The target was the fatty acid-binding protein of Schistosomatidae.

Target sequence: MSSFLGKWKLSETHNFDAVMSKLGVSWPIRQMGNTVTPTVTFTMDGDTMTMLTESTFKNLSVTFKFGEEFDEKTSDGRNVKSVVTKDSESKITQTQKDAKNTTVIVREIVGDTMKTTVTVDDVTAIRNYKRL

Starting nanobody, numbered sequentially along the chain: EVQLVESGGGLVQPGGSLRLSCAASGFTFSLIIMSWVRQAPGKGLEWVATINPKSNITDYVDSVQGRFTISRDNAKKSLYLQMNSLRAEDTAVYYCARIEWDDDDQKPEDLKRGQGTLVTVSS

Structure prediction before any mutation:
């Protein structure tokens, strides 16, 4: 998990408006989401990981153990049940479920890039981060 | 109680300008995303513009881009819409609305809004 630790800045985004629209995010909130370039910080304390997302729009923090379901309020306001699975030392998959949707977020470290995909049904966004 | 009071509408010739105002009370205005919506005669409500609390993120519907400017004064709890180069199709009742960040699926017709201010663009 050490490859995830540290601070990351959004550098590339594709098709994120389509994913937000699929999730029912209103036009004003989608305009905010399409504009911000957040920073994500991973820290670990024992077997507990914290993911802090910071932007000029909103700050969020989630704390979890791999494989254990937790409650999460997403940046777009959904209350979901989340689980993060460890696919490898450089790849994790987060699954968020509510009554309407299942959202799958895959994060993979490749060099100084955290490759991120967000999928809802048949719609996928790419959101890649660079290490700071 | 949340209150939103729009003003500044009127009759203007094509190519003219108007500045709309919205006085807000009953909530912490400085923390809230604000928007303008409008309803043309015989039409549904349409998003016009949106602005975040810090005013560093704004956006507009394509038909008004480059002609309209949304702004806010958090100390005065006021929202503004500067409308330049007005066209006949801009004729509508204009409303200001507060947007709840954590309330998904917000449609224009479901928004808490004021009574509106009429803008008529006519020769």
């Amino acid at each position: 998990m050490s490859s995830f630790l540290g601070k990351w800045k959004l550098s590339e985004t594709h098709n994120f408006d389509a994913v937000m629209s699929k999730l029912g995010v209103s036009w004003p909130i989608r305009q905010m989401g399409n504009t911000v370039t957040p920073t994500v910080t991973f820290t670990m304390d024992g077997d507990t990981m914290t993911m802090l997302t910071e932007s000029t729009f909103k700050n969020l923090s989630v704390t979890f153990k791999f494989g254990e379901e937790f409650d999460e309020k997403t940046s777009d306001g959904r209350n979901v049940k989340s689980v993060v699975t460890k696919d490898s030392e450089s790849k994790i998959t987060q699954t968020q479920k509510d009554a309407k949707n299942t959202t799958v977020i895959v994060r993979e470290i490749v060099g100084d890039t955290m490759k991120t995909t967000v999928t809802v049904d048949d719609v996928t966004a790419i959101r890649n981060y660079k290490r700071l | 109680e949340v209150q939103l009071v729009e003003s500044g509408g009127g009759l203007v010739q094509p190519g003219g300008s108007l500045r709309l105002s919205c006085a807000a009370s009953g909530f912490t205005f400085s923390l809230i995303i604000m928007s303008w919506v409008r309803q043309a005669p015989g039409k549904g409500l349409e998003w016009v513009a949106t602005i975040n609390p810090k005013s560093n993120i704004t956006d507009y519907v394509d038909s008004v881009q480059g002609r309209f400017t949304i702004s806010r004064d958090n100390a005065k709890k006021s929202l503004y819409l500067q409308m330049n180069s007005l066209r006949a199709e801009d004729t509508a009742v204009y409303y200001c609305a507060r947007i709840e960040w954590d309330d998904d699926d917000q449609k224009p017709e479901d928004l808490k809004r004021g009574q509106g201010t009429l803008v008529t663009v006519s020769s």

Every structure and outcome here was predicted by computation, and none was measured in an assay.

## Variant 1: Ile33 to Phe

For the binder carrying Ile33 to Phe, the predicted association with the target was strongly disfavored relative to the starting design. Ile33, in CDR1, lay against the target's helical Met32 and loop residue Phe57, a hydrophobic patch well matched to an aliphatic side chain. The variant could not be placed reliably, but since Phe is also hydrophobic, the trouble was probably size or shape. The starting design remained the current lead.

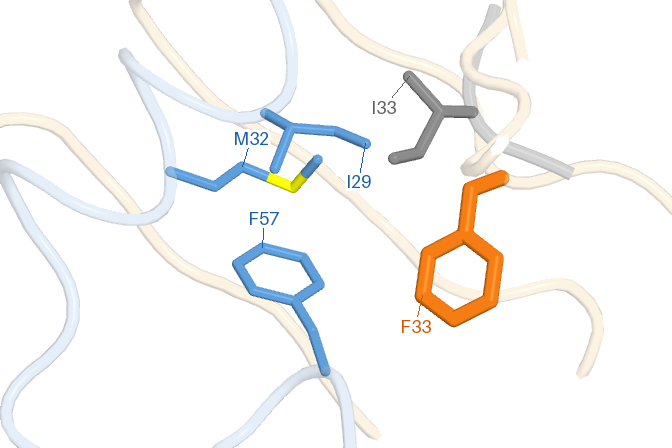
Ile33 to Phe beside target Ile29, Met32 and Phe57, with the old side chain in gray, the new one in orange and target residues in blue. Dashes in these pictures mark polar contacts in a single prediction; the description keeps to bonds found in a majority of the models.

## Variant 2: Asn52 to Glu

Changing Asn52 to Glu, in CDR2, made the binder's predicted hold on the target much looser. Asn52 had rested on target Met32, and no dependable arrangement emerged with Glu. A longer, charged side chain may have been hard to accommodate beside methionine, which offers a carboxylate little in exchange for lost water. Asn52 was kept.

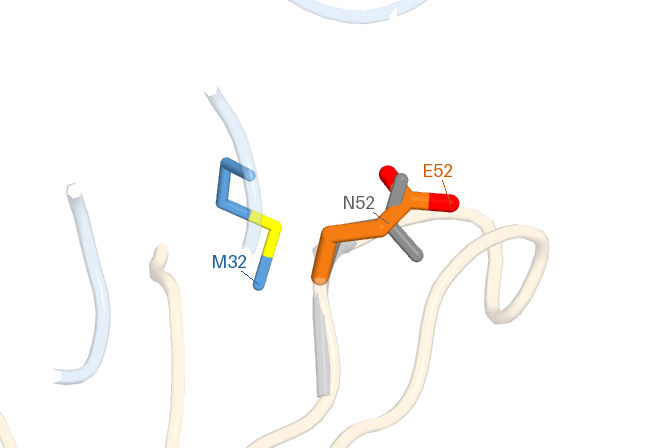
Asn52 to Glu near target Met32, with the variant overlaid on the lead's pose.

## Variant 3: Ile57 to Asn

In silico, Ile57 to Asn lowered the expected affinity. This CDR2 isoleucine had contacted Met32 and Thr35 on the target helix. The modelled complex became uncertain, but Asn is similar in size and much more polar, so a loss of nonpolar contact seemed the likely cost. The current lead was unchanged.

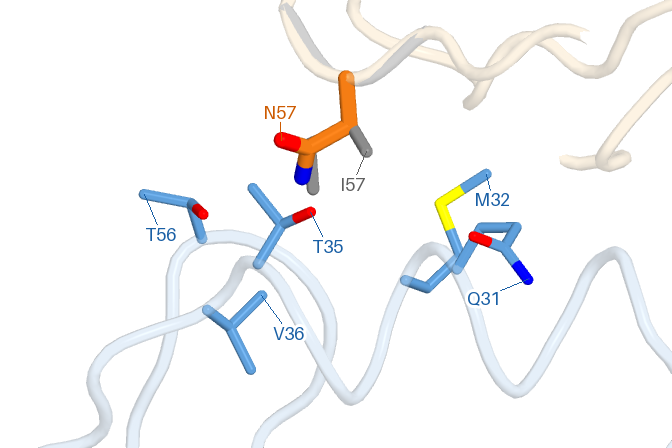
Ile57 to Asn, superimposed on the lead's pose, with target Gln31, Met32, Thr35, Val36 and Thr56.

## Variant 4: Gln106 to Leu

Bearing the Gln106 to Leu substitution, the binder was predicted to bind less strongly, and the variant was set aside. Gln106, in CDR3, only grazed target Ser26, and the Leu variant had no clear binding geometry. So slight a contact did not explain the loss.

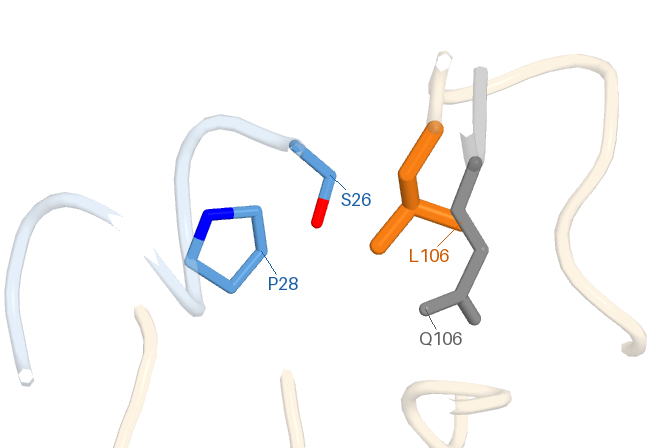
Gln106 to Leu, overlaid on the lead's pose, near target Ser26 and Pro28.

## Variant 5: Ile57 to Trp

Ile57 to Trp made the nanobody a far looser binder than the current lead in the prediction, and was dropped. It put a bulky indole where Ile had fitted against target Met32 and Thr35, and left the docking unresolved. Taken with the Asn result, this suggested that the site needed a side chain both nonpolar and modest in size.

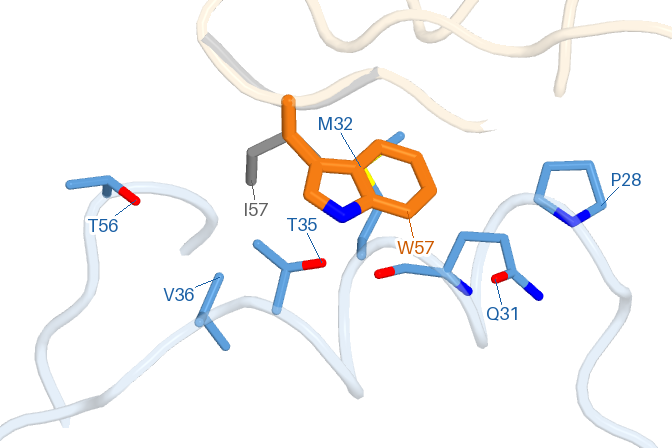
Ile57 to Trp, laid onto the lead's pose, with target Pro28, Gln31, Met32, Thr35, Val36 and Thr56.

## Variant 6: Ile33 to Pro

The prediction was that, if Ile33 were changed to Pro, binding would be severely compromised. No trustworthy complex was obtained. Proline would have less reach toward target Met32 and Phe57, and it also restricts the backbone and removes an amide hydrogen, so it may have spoiled both the fit and the shape of CDR1. Ile33 stayed.

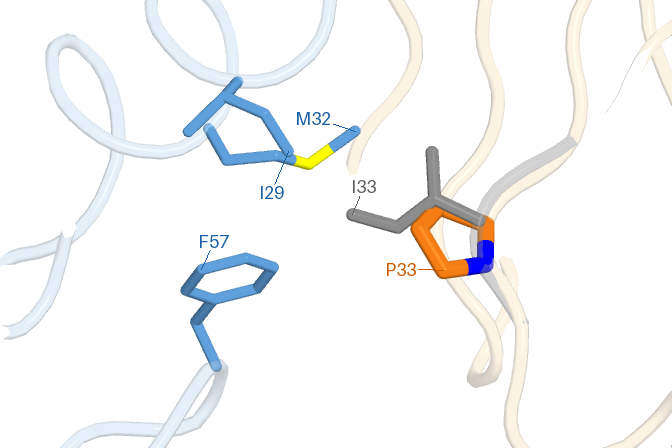
Ile33 to Pro, superimposed on the lead's pose, beside target Ile29, Met32 and Phe57.

## Variant 7: Ser35 to Ile and Ile51 to Val

With Ser35 to Ile in CDR1 and Ile51 to Val in CDR2, the computed association was heavily disfavored relative to the current lead. Ser35 had only brushed target Pro28, as Ile51 had target Met32, and the variant's placement was uncertain. Both positions usually help pack the nanobody itself, so the damage may have been internal. Neither substitution could be blamed individually, and neither was kept.

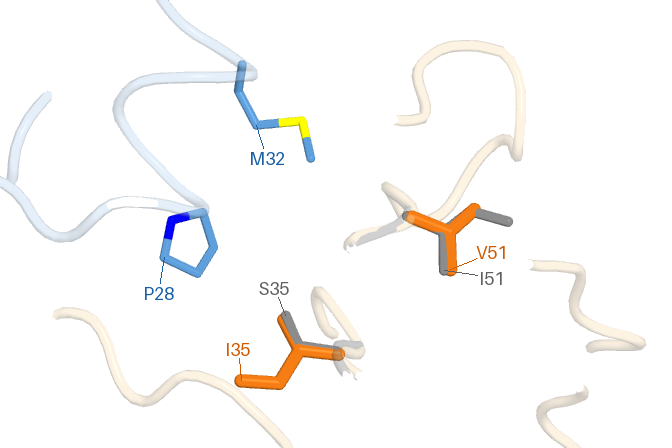
Ser35 to Ile and Ile51 to Val, overlaid on the lead's pose, with target Pro28 and Met32.

## Variant 8: Asn52 to Leu and Gln106 to Ala

The combined effect of Asn52 to Leu and Gln106 to Ala was a looser predicted hold. Leucine might seem a natural replacement for Asn52 against target Met32, while alanine would shorten a side chain that scarcely reached target Ser26. With no reliable structure and neither substitution tried alone, their effects could not be separated. Both were discarded.

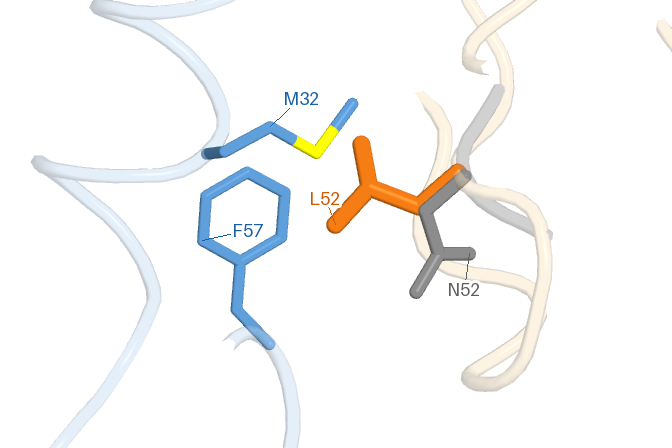
Asn52 to Leu, with the variant laid onto the lead's pose, near target Met32 and Phe57.

## Variant 9: Gln106 to Gly

In silico, Gln106 to Gly sharply lowered the expected affinity, so Gln106 remained. The variant found no convincing position on the target, and the marginal contact with target Ser26 hardly accounted for that. Since every variant replacing Gln106 had fared worse, it may have helped organize CDR3, a role that flexible glycine would fill especially poorly.

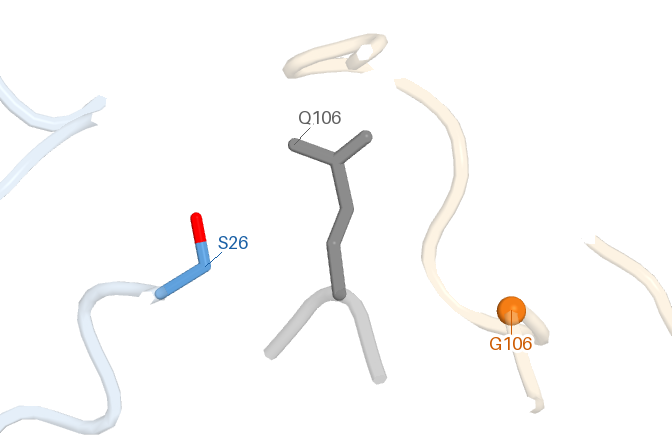
Gln106 to Gly, superimposed on the lead's pose, near target Ser26.

## Variant 10: Ile33 to Trp

Bearing Ile33 to Trp, the binder was predicted to bind far less strongly, and the current lead stood. Where Ile had met target Met32 and Phe57, no contacts could be assigned to Trp with confidence. Phe, Pro and Trp had now all done badly here, which pointed to a snug site that depended on shape as well as hydrophobicity.

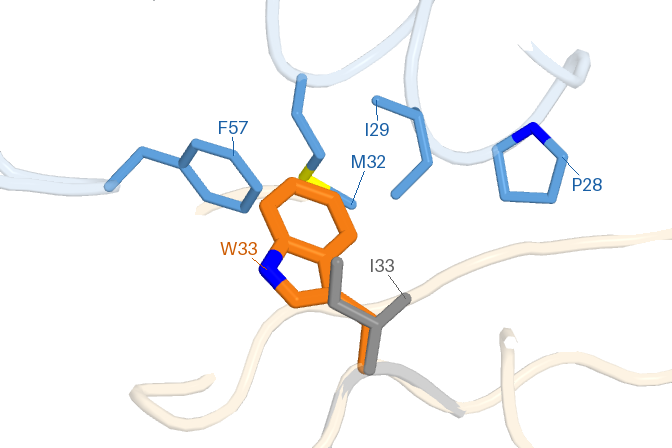
Ile33 to Trp, overlaid on the lead's pose, with target Pro28, Ile29, Met32 and Phe57.

## Variant 11: Asp105 to Glu

Asp105 to Glu, in CDR3, gave what was modelled as a much looser binder, and was not retained. Asp105 had made only glancing contact with target Gly24 and Lys100, and the variant's binding mode was unclear. The substitution preserved the charge and added a single methylene, and the contacts offered no explanation for so large an effect.

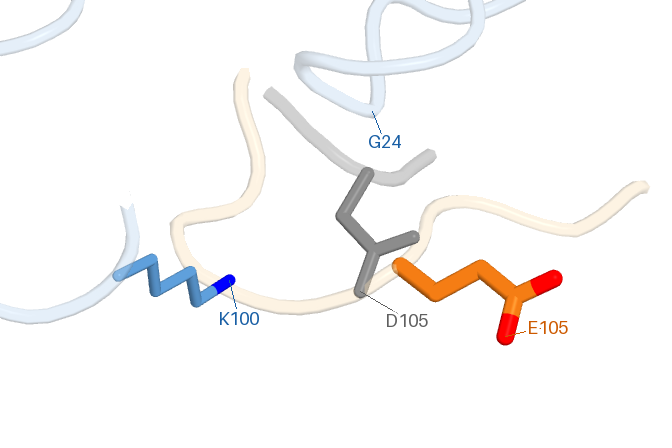
Asp105 to Glu, laid onto the lead's pose, near target Gly24 and Lys100.

## Variant 12: Asp104 to Tyr

If Asp104 were changed to Tyr, the prediction indicated, binding would be improved. Asp104, in CDR3, had merely skimmed target Leu23, Gly24, Asp76 and Arg78. Tyr104 settled against target Gly24, Val25, Gly77 and Arg78 and formed hydrogen bonds with target Ser26, including one between the two backbones. Elsewhere, the binder's framework Val61 gained contact with target Trp27.

Glycines leave the backbone exposed as a surface on which a flat ring can lie, which probably suited tyrosine better than a small, strongly hydrated carboxylate. This variant became the current lead.

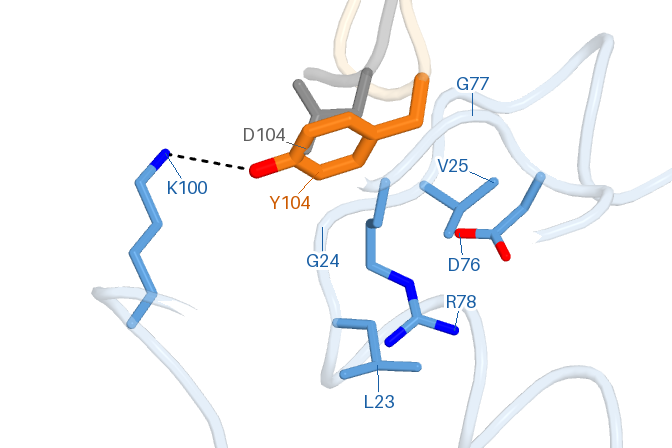
Asp104 to Tyr among target Leu23, Gly24, Val25, Asp76, Gly77, Arg78 and Lys100.

## Variant 13: Asn56 to Ser and Glu100 to Asp

For the binder carrying Asn56 to Ser and Glu100 to Asp, the predicted association was favored over the current lead. In CDR2, Ser56 touched target Thr56 only lightly, as Asn had. In CDR3, Glu100 had grazed target Ile29, whereas Asp100 made no persistent contact with the target. These contacts did not explain the gain, and neither substitution could be credited alone. Both were carried forward alongside Tyr104.

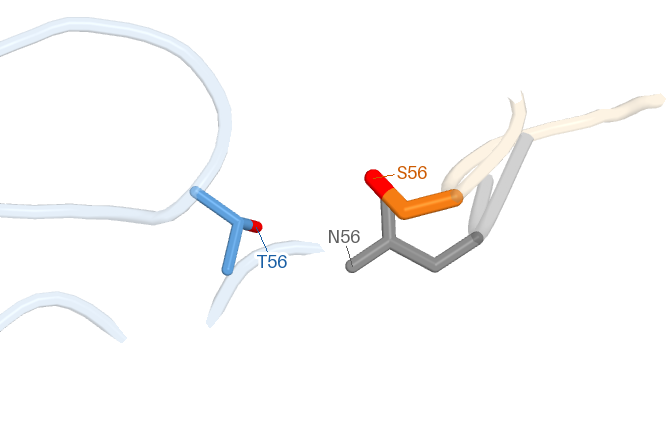
Asn56 to Ser beside target Thr56.

## Variant 14: Trp101 to Ser

Changing Trp101 to Ser, in CDR3, made the predicted hold much tighter. In the current lead, Trp101 had spread across target Phe57, Lys58, Lys73, Ser75, Asp76 and Gly77. Ser101 kept the contact with target Phe57 and made a backbone hydrogen bond to target Lys58.

Its neighbors changed partners too. Binder Asp102 exchanged its salt bridge with target Lys73 for one with Lys58, while gaining a backbone hydrogen bond to Lys73, and binder Tyr104 gained a hydrogen bond to target Lys100. The indole had covered a largely polar surface, and removing it probably let the loop pair with those polar groups. Ser101 joined the current lead.

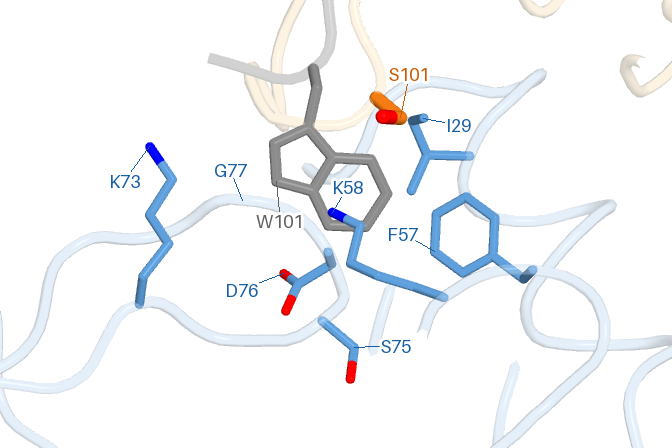
Trp101 to Ser with target Ile29, Phe57, Lys58, Lys73, Ser75, Asp76 and Gly77.

## Variant 15: Asp100 to Val

In silico, the binder's Asp100 to Val greatly lowered the expected affinity. Neither residue touched the target consistently, yet the backbone hydrogen bond between binder Asp102 and target Lys73 disappeared. The effect was presumably indirect, with a short polar residue supporting a CDR3 conformation that the branched, nonpolar valine did not. Asp100 was kept.

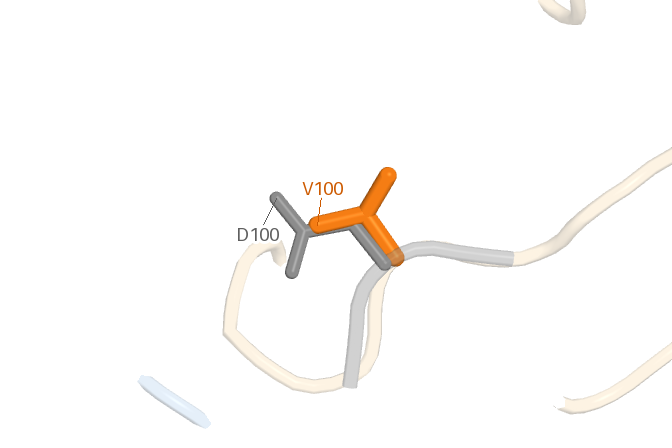
Asp100 to Val in the binder, with no target residue near enough to be drawn.

## Variant 16: Ile99 to Met

Bearing Ile99 to Met, the binder was predicted to bind much less strongly, so Ile99 stayed. This CDR3 residue had sat against Pro28 and Ile29 on the target helix, and Met retained only Pro28. Binder Ile33 and Ser101 both lost contact with target Phe57, and the salt bridge from binder Asp102 to target Lys58 broke. The stiffer, branched isoleucine may have seated the helix in a way that kept the surrounding contacts aligned.

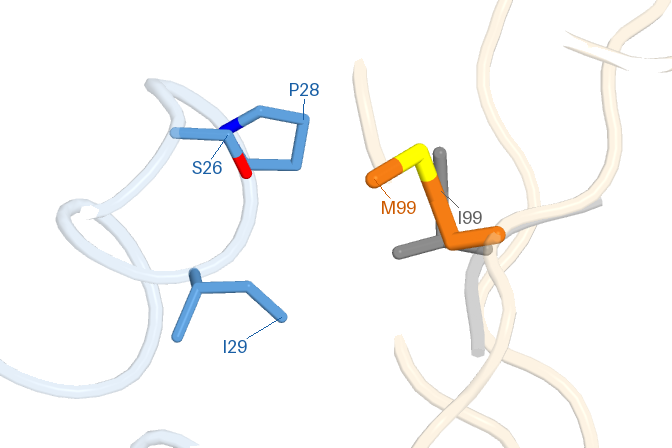
Ile99 to Met beside target Ser26, Pro28 and Ile29.

## Variant 17: Asp102 to Tyr

Asp102 to Tyr made the nanobody, by prediction, a far looser binder than the current lead. Tyr102 leaned on target Lys73 but gave up the backbone hydrogen bond to it and the salt bridge with target Lys58. Binder Tyr104 also lost its hydrogen bond to target Lys100. The same exchange had helped at position 104, but beside these lysines a negative charge appeared to matter more than a ring. Asp102 was retained.

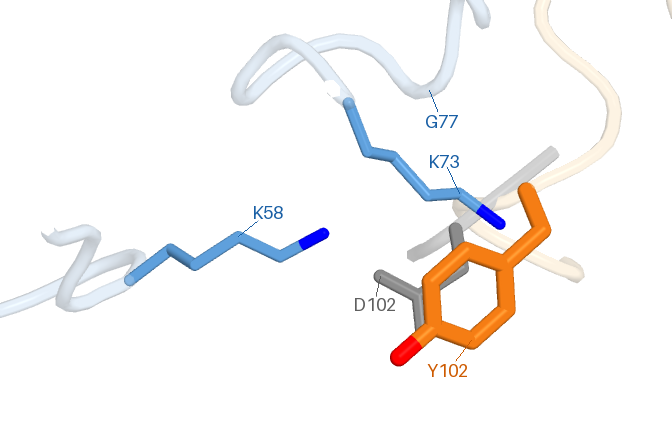
Asp102 to Tyr with target Lys58, Lys73 and Gly77.

## The best design

Variant 14 was the best overall, combining Asn56 to Ser, Glu100 to Asp, Trp101 to Ser and Asp104 to Tyr. It ranked far above the starting design, and its interface was predicted with confidence.

Final sequence: EVQLVESGGGLVQPGGSLRLSCAASGFTFSLIIMSWVRQAPGKGLEWVATINPKSSITDYVDSVQGRFTISRDNAKKSLYLQMNSLRAEDTAVYYCARIDSDDYDQKPEDLKRGQGTLVTVSS

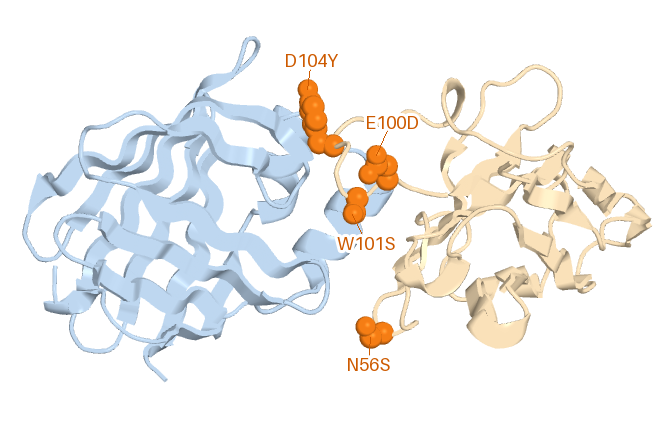
The whole final complex, with the target in pale blue, the binder in pale orange and the side chains that differ from the start as orange spheres.

## What the target wanted from a binder

The predictions favored compact, closely fitting side chains against the target helix from Trp27 to Thr35. Binder Ile33, Ile57 and Ile99 supplied that fit and outperformed every replacement tried, while the neutral Asn52 was much preferred to Glu beside target Met32. Binder Trp47, Thr50, Asp59 and Val61 completed this face, although they were never varied.

In CDR3, the predictions favored a small residue at 101, as in Ser, a carboxylate at 102 beside target Lys58 and Lys73, and a tyrosine at 104 over target Gly24, Val25, Gly77 and Arg78. Ser56 and Asp100 in the binder were favored as a pair.

They argued against aromatic bulk at binder positions 33, 57, 101 and 102, and against Pro at 33, Asn at 57 and Met at 99. They also warned against treating residues with little target contact as free to change, since the tested replacements of binder Asp100, Asp105 and Gln106, and of Ser35 and Ile51 together, all weakened predicted binding.